# Design review: a nanobody against a Solanoideae LRR protein

The target is a disease resistance R13L4/SHOC-2-like leucine-rich repeat (LRR) domain-containing protein from Solanoideae, possibly just one domain of it. The site lay mostly on strands, with loops at its edges, and mixed hydrophobic and charged side chains.

Target sequence: MTKLRSLTVSSESPLDQSIKMESLTKSTKNLEKLKLQVHMKKLPEWFGSLNCLHSLYRFKNFLTEDPFPILGKLPSLAILTLASSAYKNSIVNFPPGGFPKLKLLRILGMENWTTWMPIEKGSMPEIQFLLIADCPRLTSLPDGFNHLTSLDDLTFMDMSLVFAHKLQKRDKWKISHVKEGQIVKEKLNTPHVN

Starting nanobody: QVQLQESGGGLVQAGGSLRLSCAASGSSISFWDVTWYRQAPGKQREWVATMEPVNRKSYASSVEGRFTLSRDNAKNTVYLQMNSLKPEDTAVYYCNLRIFDTEYWGQGTQVTVSS

Here is the predicted structure of the unmutated complex.
């Protein structure tokens, strides 16, 4: 267990998930990759001690408490994926000076996300790849998005018509630092469904 | 809307080499776990190799040392270089892009290794 470098945790019961997660704390100090598909209200506090963690894949966690202050302090985290209701709150805030080594961020299926708080200069200083998909209530890029000067590839897939319109009409200058050929826009969906 | 096209298959003698290509459109290939699978007639599909984001690579034991993954971001393409080919490498090779339960498949390319 102390040699464990990659772990996948999956459970259908919230109570079982909580007990199993707490019992893993001592065995995870060298963990480099974690795939987490468990229901939880918040990240366990010991996540902040995962100093070797470079890849975190979160799926169907249904978090209601803000995980970003804990995750943003991780010294080695290079890959973060949030998928299929990993976070249920409407607000995403990437903390100032946070995510010092993050290179790839993938956000898929954050159905309640409406508000992207301003990105301060110095946040995510090494980010290279950003994918945002199927976040239907997000309508615009945040102020300070242009601070992500290391960004090479940016992809938006299956976003709302409002988001696509604002990106083209108002927010285009926020992505001028990204190569034009690396930005993918979705076609407008038919307006038959509310 | 992501689409994949495999190419580079063909007929080759044992000991020969082929390079397979998986070209993507609709998304940067660097965002995805890119996996090659193969399926011989009458057999189950088997895992061959995976390129994770930021160039982490892994290989099935049956191909390790003979097959090599690489990527060309300008062409949005992942390659599988296959050296020292054996008749048991004969199969249709498929490219897969995946993030958790979101995935896309190509149509496959035939590799035939004659003895």
């Amino acid at each position: 267990m102390t040699k464990l470098r990659s772990l996948t945790v999956s459970s259908e019961s919230p109570l079982d998930q909580s007990i199993k997660m707490e019992s893993l704390t001592k065995s995870t100090k060298n963990l480099e990759k974690l795939k987490l598909q468990v229901h939880m209200k918040k990240l366990p506090e010991w996540f902040g001690s995962l100093n070797c963690l470079h890849s975190l894949y979160r799926f169907k966690n249904f978090l209601t408490e803000d995980p970003f202050p804990i995750l943003g302090k991780l010294p080695s985290l290079a890959i973060l994926t949030l998928a299929s209701s990993a976070y249920k709150n409407s607000i995403v805030n990437f903390p100032p000076g946070g995510f010092p080594k993050l290179k790839l961020l993938r956000i898929l299926g954050m159905e309640n996300w409406t508000t992207w708080m301003p990105i301060e200069k110095g946040s995510m200083p090494e980010i290279q790849f950003l994918l945002i998909a199927d976040c239907p209530r997000l309508t615009s890029l945040p102020d300070g998005f242009n601070h992500l000067t290391s960004l090479d590839d940016l992809t938006f897939m299956d976003m709302s018509l409002v988001f696509a319109h604002k990106l083209q009409k108002r927010d285009k200058w926020k992505i001028s630092h990204v190569k034009e050929g690396q930005i993918v826009k979705e076609k407008l969906n038919t307006p038959h469904v509310n | 809307q992501v689409q994949l096209q495999e190419s580079g298959g063909g007929l080759v003698q044992a000991g020969g080499s082929l390079r397979l290509s998986c070209a993507a459109s609709g998304s940067s290939i660097s965002f995805w776990d890119v996996t090659w699978y193969r399926q011989a007639p009458g057999k189950q599909r088997e895992w061959v190799a995976t390129m994770e984001p930021v160039n982490r690579k892994s290989y099935a034991s049956s191909v390790e040392g003979r097959f090599t993954l690489s990527r060309d971001n300008a062409k949005n393409t992942v390659y599988l270089q296959m050296n020292s080919l054996k008749p048991e490498d004969t199969a249709v090779y498929y490219c897969n892009l995946r993030i958790f339960d979101t995935e896309y498949w190509g149509q496959g390319t035939q590799v035939t290794v004659s003895s």

Numbering is sequential along each chain, not by an antibody scheme. Initially, the binder's CDR1 lay near target Phe129 and Asp153, CDR2 near target Lys33, His54 and Leu104, and CDR3 near target Phe59 and Leu108.

All structures and binding changes were computed, not measured. Each variant carried changes to the parent, the best design up to that point, and was compared with it.

## 1. Tyr104 to Val

Changing Tyr104 to Val in CDR3 was predicted to be inconsequential. The tyrosine only grazed target Met157 and the valine made no lasting contact, so the ring probably contributed little. Elsewhere, binder Arg56 gained a salt bridge with target Glu32, while binder Arg98 approached the like-charged target Lys35.

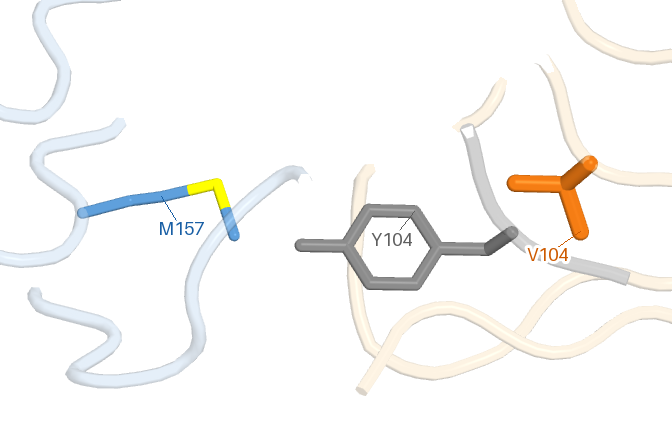
Tyr104 to Val beside target Met157, with the old side chain gray, the new one orange and target residues blue. Each close-up shows one of several predicted models, with close polar atoms joined by dashes; the text follows the consensus of the predictions, so the two can differ.

## 2. Pro53 to Leu

Pro53 to Leu in CDR2 reduced the predicted affinity. The proline had packed against target Leu104, whereas the variant could not be placed reliably. Leucine is also hydrophobic, so the loss may reflect its greater bulk or the removal of proline's backbone constraint.

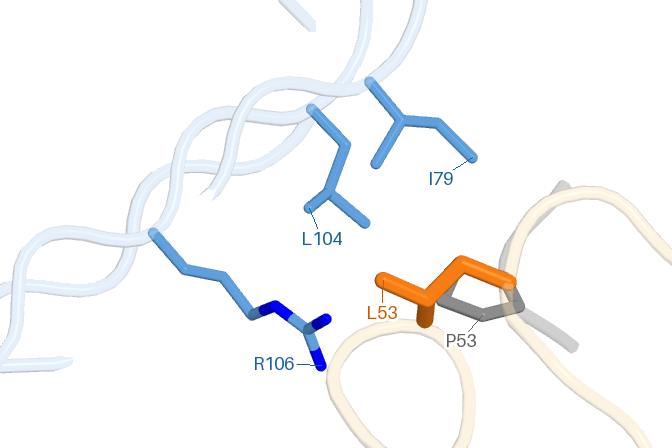
Pro53 to Leu with target Ile79, Leu104 and Arg106.

## 3. Asp33 to Glu

With Asp33 to Glu in CDR1, computed affinity did not depart from the parent's. The aspartate only brushed target Arg106, while the longer glutamate formed a salt bridge with target Lys33. The binder shifted, and its Arg56 paired with target Glu32. Neither ion pair brought a net gain, perhaps because burying charges costs hydration.

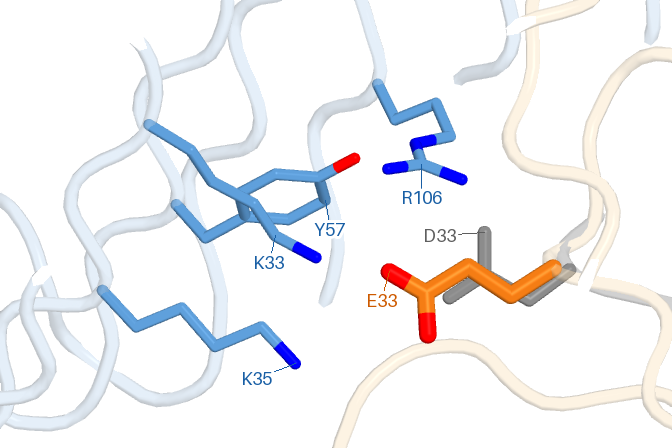
Asp33 to Glu with target Lys33, Lys35, Tyr57 and Arg106.

## 4. Asp101 to Tyr

Modeling suggested that the binder retained its affinity upon changing Asp101 to Tyr in CDR3. Both residues packed against target Phe59, and the tyrosine also touched target Val193 and hydrogen-bonded to target Gln37. The contacts did not explain why this brought no benefit, and the parent stayed.

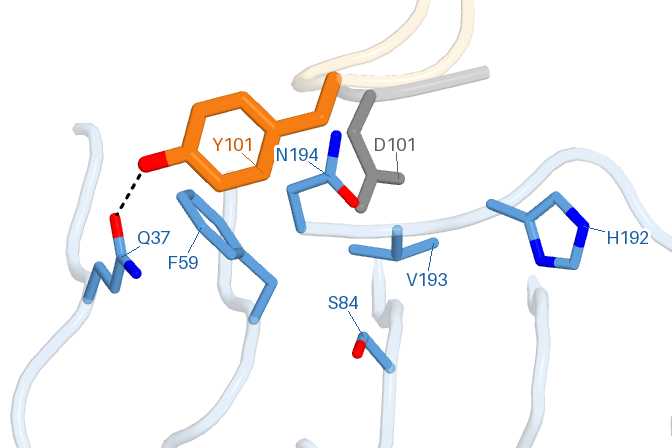
Asp101 to Tyr with target Gln37, Phe59 and Val193.

## 5. Ser30 to Gln and Ile99 to Met

The variant with Ser30 to Gln in CDR1 and Ile99 to Met in CDR3 was predicted to bind about as well as the parent. Glutamine reproduced serine's packing against target Phe129 and hydrogen bond to target Asp153. Methionine kept isoleucine's contacts with target Arg106 and Leu108 and also reached Leu131, leaving the interface much as it was.

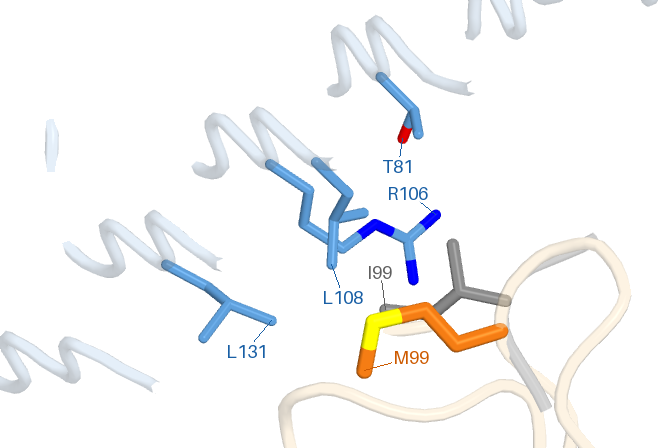
Ile99 to Met with target Arg106, Leu108 and Leu131.

## 6. Ser28 to Arg and Phe100 to Leu

Built with Ser28 to Arg in CDR1 and Phe100 to Leu in CDR3, this variant was a far stronger binder in the model. Serine had scarcely reached target Asp153 and Thr155, whereas arginine formed a salt bridge with Asp153 and packed against target Gln182. Phenylalanine had contacted target Tyr57, Phe59, Thr81 and Ala83. Leucine kept only Phe59, with which binder Asp101 lost contact.

Pairing a long cation with the target's acid was a plausible source of the gain, but neither change was tested alone. Both were carried forward.

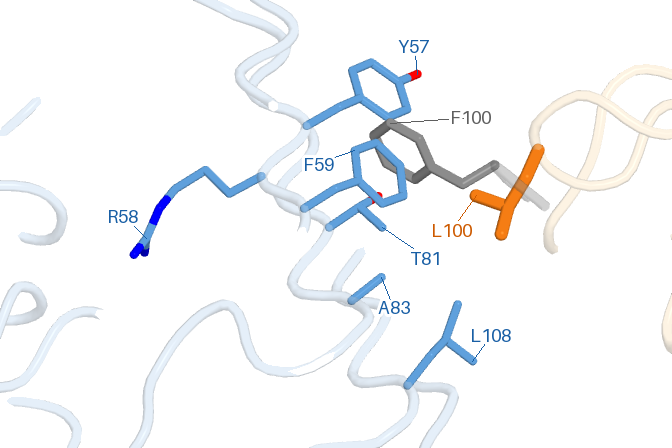
Phe100 to Leu with target Tyr57, Phe59, Thr81 and Ala83.

## 7. Arg28 to His and Ser30 to Tyr

Together, Arg28 to His and Ser30 to Tyr were predicted to be highly detrimental. Histidine, shorter and mostly uncharged, packed against and hydrogen-bonded to target Asp153, but lacked arginine's salt bridge and its contact with target Gln182. Tyrosine kept serine's packing against target Phe129 without its hydrogen bond to Asp153, and the binder shifted. Either change could have contributed.

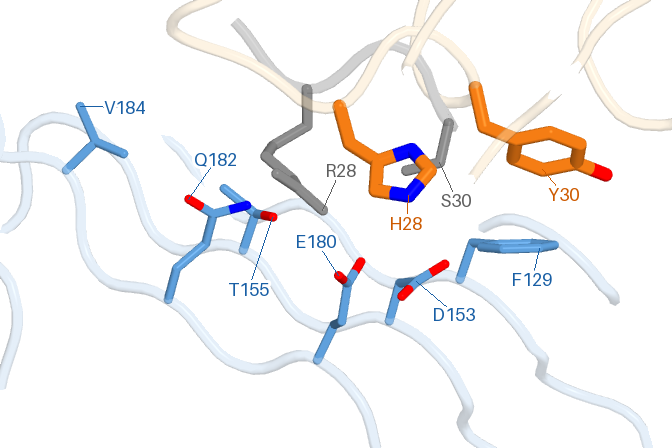
Arg28 to His and Ser30 to Tyr with target Phe129, Asp153 and Gln182.

## 8. Pro53 to Arg

Pro53 to Arg sharply reduced the computed affinity. Where proline had rested against target Leu104, arginine yielded no trustworthy complex. Since leucine had also fared poorly here, charge was unlikely to be the whole explanation, and size or loop shape probably mattered.

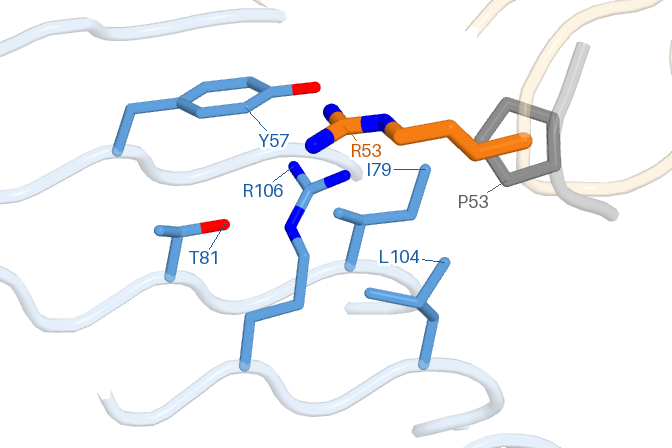
Pro53 to Arg, laid onto the parent's pose, with target Ile79, Leu104 and Arg106.

## 9. Phe31 to Arg

Phe31 to Arg in CDR1 brought a decline in predicted affinity. The ring had packed against target Leu104, Phe129, Leu130, Leu131, Asp153 and Thr155. Arginine kept the backbone hydrogen bond to target Arg106, formed a salt bridge with Asp153 and hydrogen-bonded to Thr155, but lost that packing. The binder moved, and its Ser30 lost hold of target Phe129 and Asp153. Polar bonds apparently could not replace a ring on this largely hydrophobic patch.

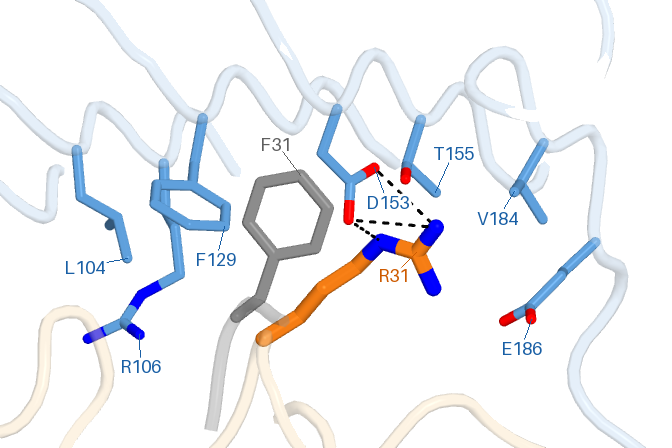
Phe31 to Arg with target Leu104, Arg106, Phe129, Asp153 and Thr155.

## 10. Ser30 to Tyr

Modeling suggested that the binder lost affinity with Ser30 to Tyr alone. Tyrosine kept serine's packing against target Phe129 and hydrogen bond to target Asp153, and also pressed against Asp153. However, binder Arg28 lost its salt bridge to that acid, suggesting that the bulky ring interfered with its neighbor.

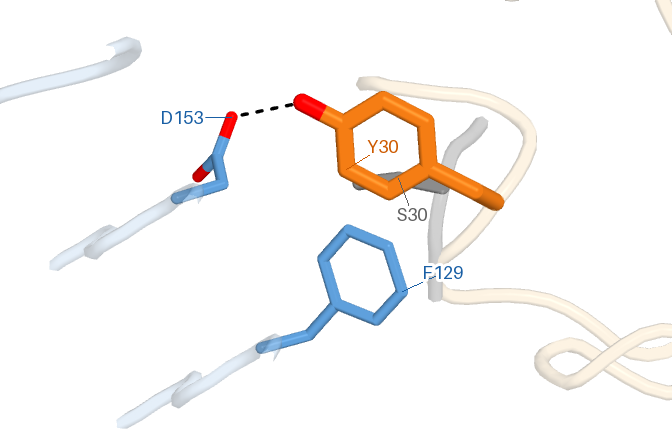
Ser30 to Tyr with target Phe129 and Asp153.

## 11. Ser30 to Val

The Ser30 to Val variant was predicted to bind more strongly than the parent. Valine gave up serine's hydrogen bond to target Asp153, yet packed against both that residue and target Phe129. A compact, branched side chain probably added nonpolar contact without tyrosine's crowding. This variant became the parent.

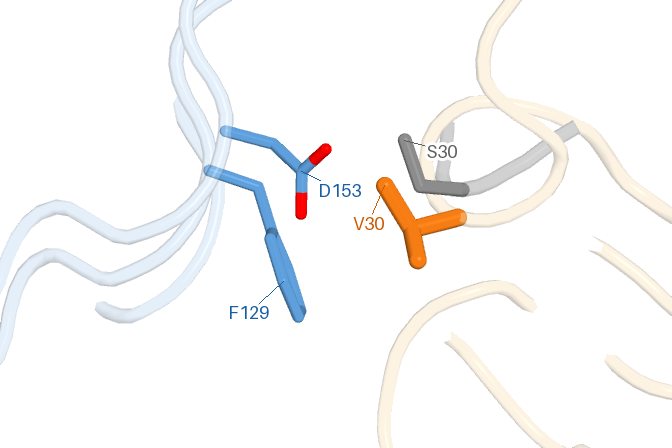
Ser30 to Val with target Phe129 and Asp153.

## 12. Ser27 to His and Phe31 to Arg

Combining Ser27 to His with Phe31 to Arg, both in CDR1, gave a much weaker binder in the model. Histidine reached target Met157, where serine had made no lasting contact. Arginine again traded the ring's broad packing for polar bonds to target Asp153 and Thr155.

Binder Trp32 gained contacts with target Arg106 and Leu131, and binder Leu100 with target Leu108. However, binder Gln1, Arg28 and Val30 lost contacts with target Glu186, Glu180 and Asp153, respectively. The result fitted the earlier cost of replacing Phe31, though histidine's share was unknown.

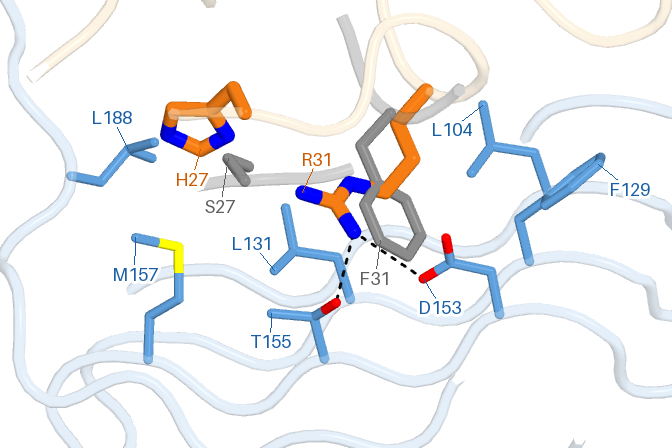
Ser27 to His and Phe31 to Arg with target Phe129, Asp153, Thr155 and Met157.

## 13. Trp32 to Ile

Trp32 to Ile in CDR1 was predicted to be very detrimental. Tryptophan had packed against target Leu188, while isoleucine only grazed target Arg106. The binder shifted and its Phe31 gained packing against Arg106, but binder Gln1, Arg28 and Leu100 lost contacts with target Glu186, Glu180 and Phe59, respectively. The large indole may have held the binder's orientation.

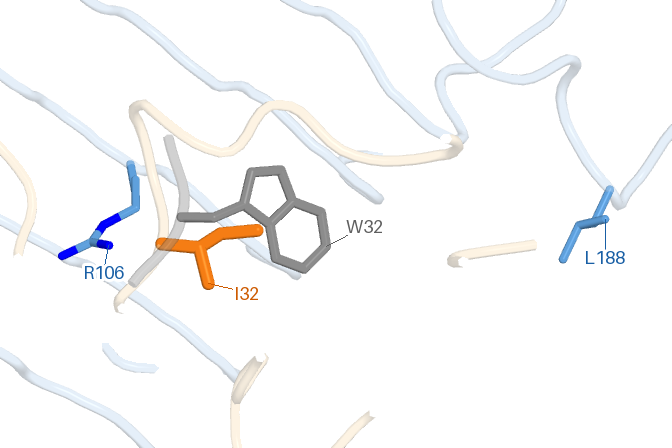
Trp32 to Ile with target Arg106 and Leu188.

## 14. Val54 to Ile

Val54 to Ile in CDR2 was neutral for computed affinity. Isoleucine kept valine's packing against target Ile79, Lys103 and Phe129 and added Leu104, which binder Phe31 stopped touching. The extra carbon seemed merely to redistribute contact, and valine was kept.

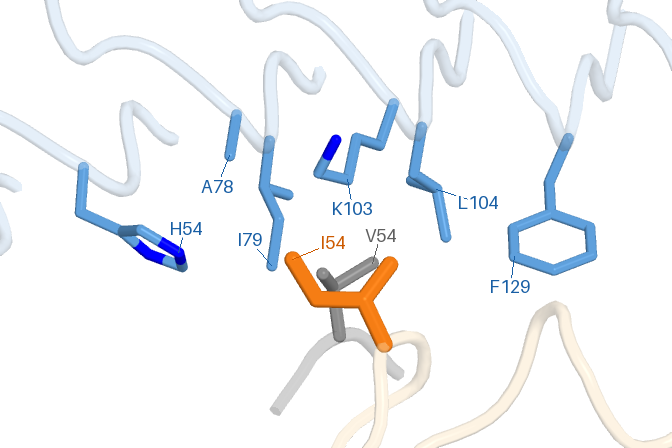
Val54 to Ile with target Ile79, Lys103, Leu104 and Phe129.

## 15. Asn55 to Asp and Asp101 to Tyr

Asn55 to Asp in CDR2, together with Asp101 to Tyr, improved on the parent's predicted affinity. Asparagine had no stable partner, whereas aspartate, a good acceptor, hydrogen-bonded to target His54. Tyrosine packed against target Pro191, which the old aspartate had only skimmed. Asp101 to Tyr had been neutral alone, but on a different parent and with different contacts, so the credit could not be assigned. Both changes were carried forward.

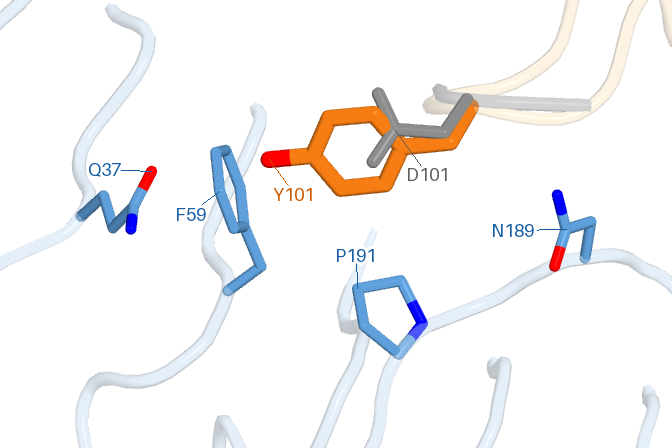
Asp101 to Tyr with target Gln37, Phe59, Asn189 and Pro191.

## 16. Arg28 to Met and Pro53 to Lys

Modeling suggested that the binder lost much of its affinity with Arg28 to Met and Pro53 to Lys. Arginine had formed a salt bridge with target Asp153 and packed against target Glu180 and Gln182, while proline had contacted target Leu104. The variant had no reliable placement. Methionine cannot form an ion pair, but earlier replacements of Pro53 had unsettled the complex on their own, so its effect remained unclear.

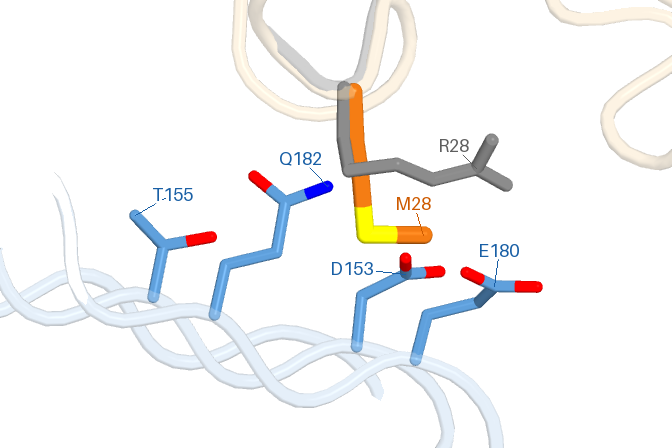
Arg28 to Met, laid onto the parent's pose, with target Asp153, Glu180 and Gln182.

## 17. Val54 to Leu

The Val54 to Leu variant was predicted to bind about as well as the parent. Leucine kept valine's contacts with target Ile79 and Lys103, lost Leu104, and picked up Ala78 and Phe129. As with isoleucine, this patch appeared to accept a larger aliphatic residue without rewarding it.

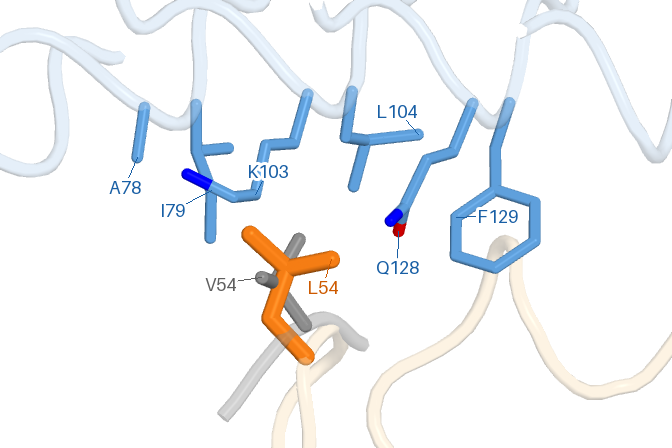
Val54 to Leu with target Ala78, Ile79, Lys103, Leu104 and Phe129.

## What the predictions favor

The best design was variant 15, which carried Arg28, Val30, Asp55, Leu100 and Tyr101. It had a confidently modeled interface and was predicted to bind far better than the starting nanobody.

Final sequence: QVQLQESGGGLVQAGGSLRLSCAASGSRIVFWDVTWYRQAPGKQREWVATMEPVDRKSYASSVEGRFTLSRDNAKNTVYLQMNSLKPEDTAVYYCNLRILYTEYWGQGTQVTVSS

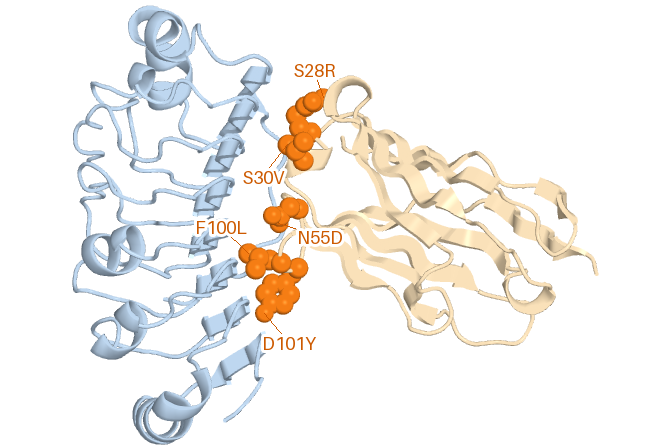
The final complex, with the target pale blue, the binder pale orange and side chains that differ from the start as orange spheres.

The predictions favored an interface centered on the binder's CDR1. It had a long cation at position 28 for target Asp153, a compact hydrophobic residue at 30 against target Phe129, an aromatic ring at 31 across target Leu104, Phe129 and Leu131, and tryptophan at 32 against target Leu188.

In CDR2, they favored proline at 53, while valine, isoleucine and leucine served about equally at 54. Binder Glu52 and Arg56 paired with target Lys33 and Glu32, though neither was varied. Asp55, facing target His54, and Tyr101, facing target Pro191, were supported only jointly, as were Arg28 and Leu100.

The models argued against replacing binder Pro53, shrinking Trp32, putting tyrosine at 30 beside Arg28, or trading the ring at 31 for a charge, even one that made a new salt bridge.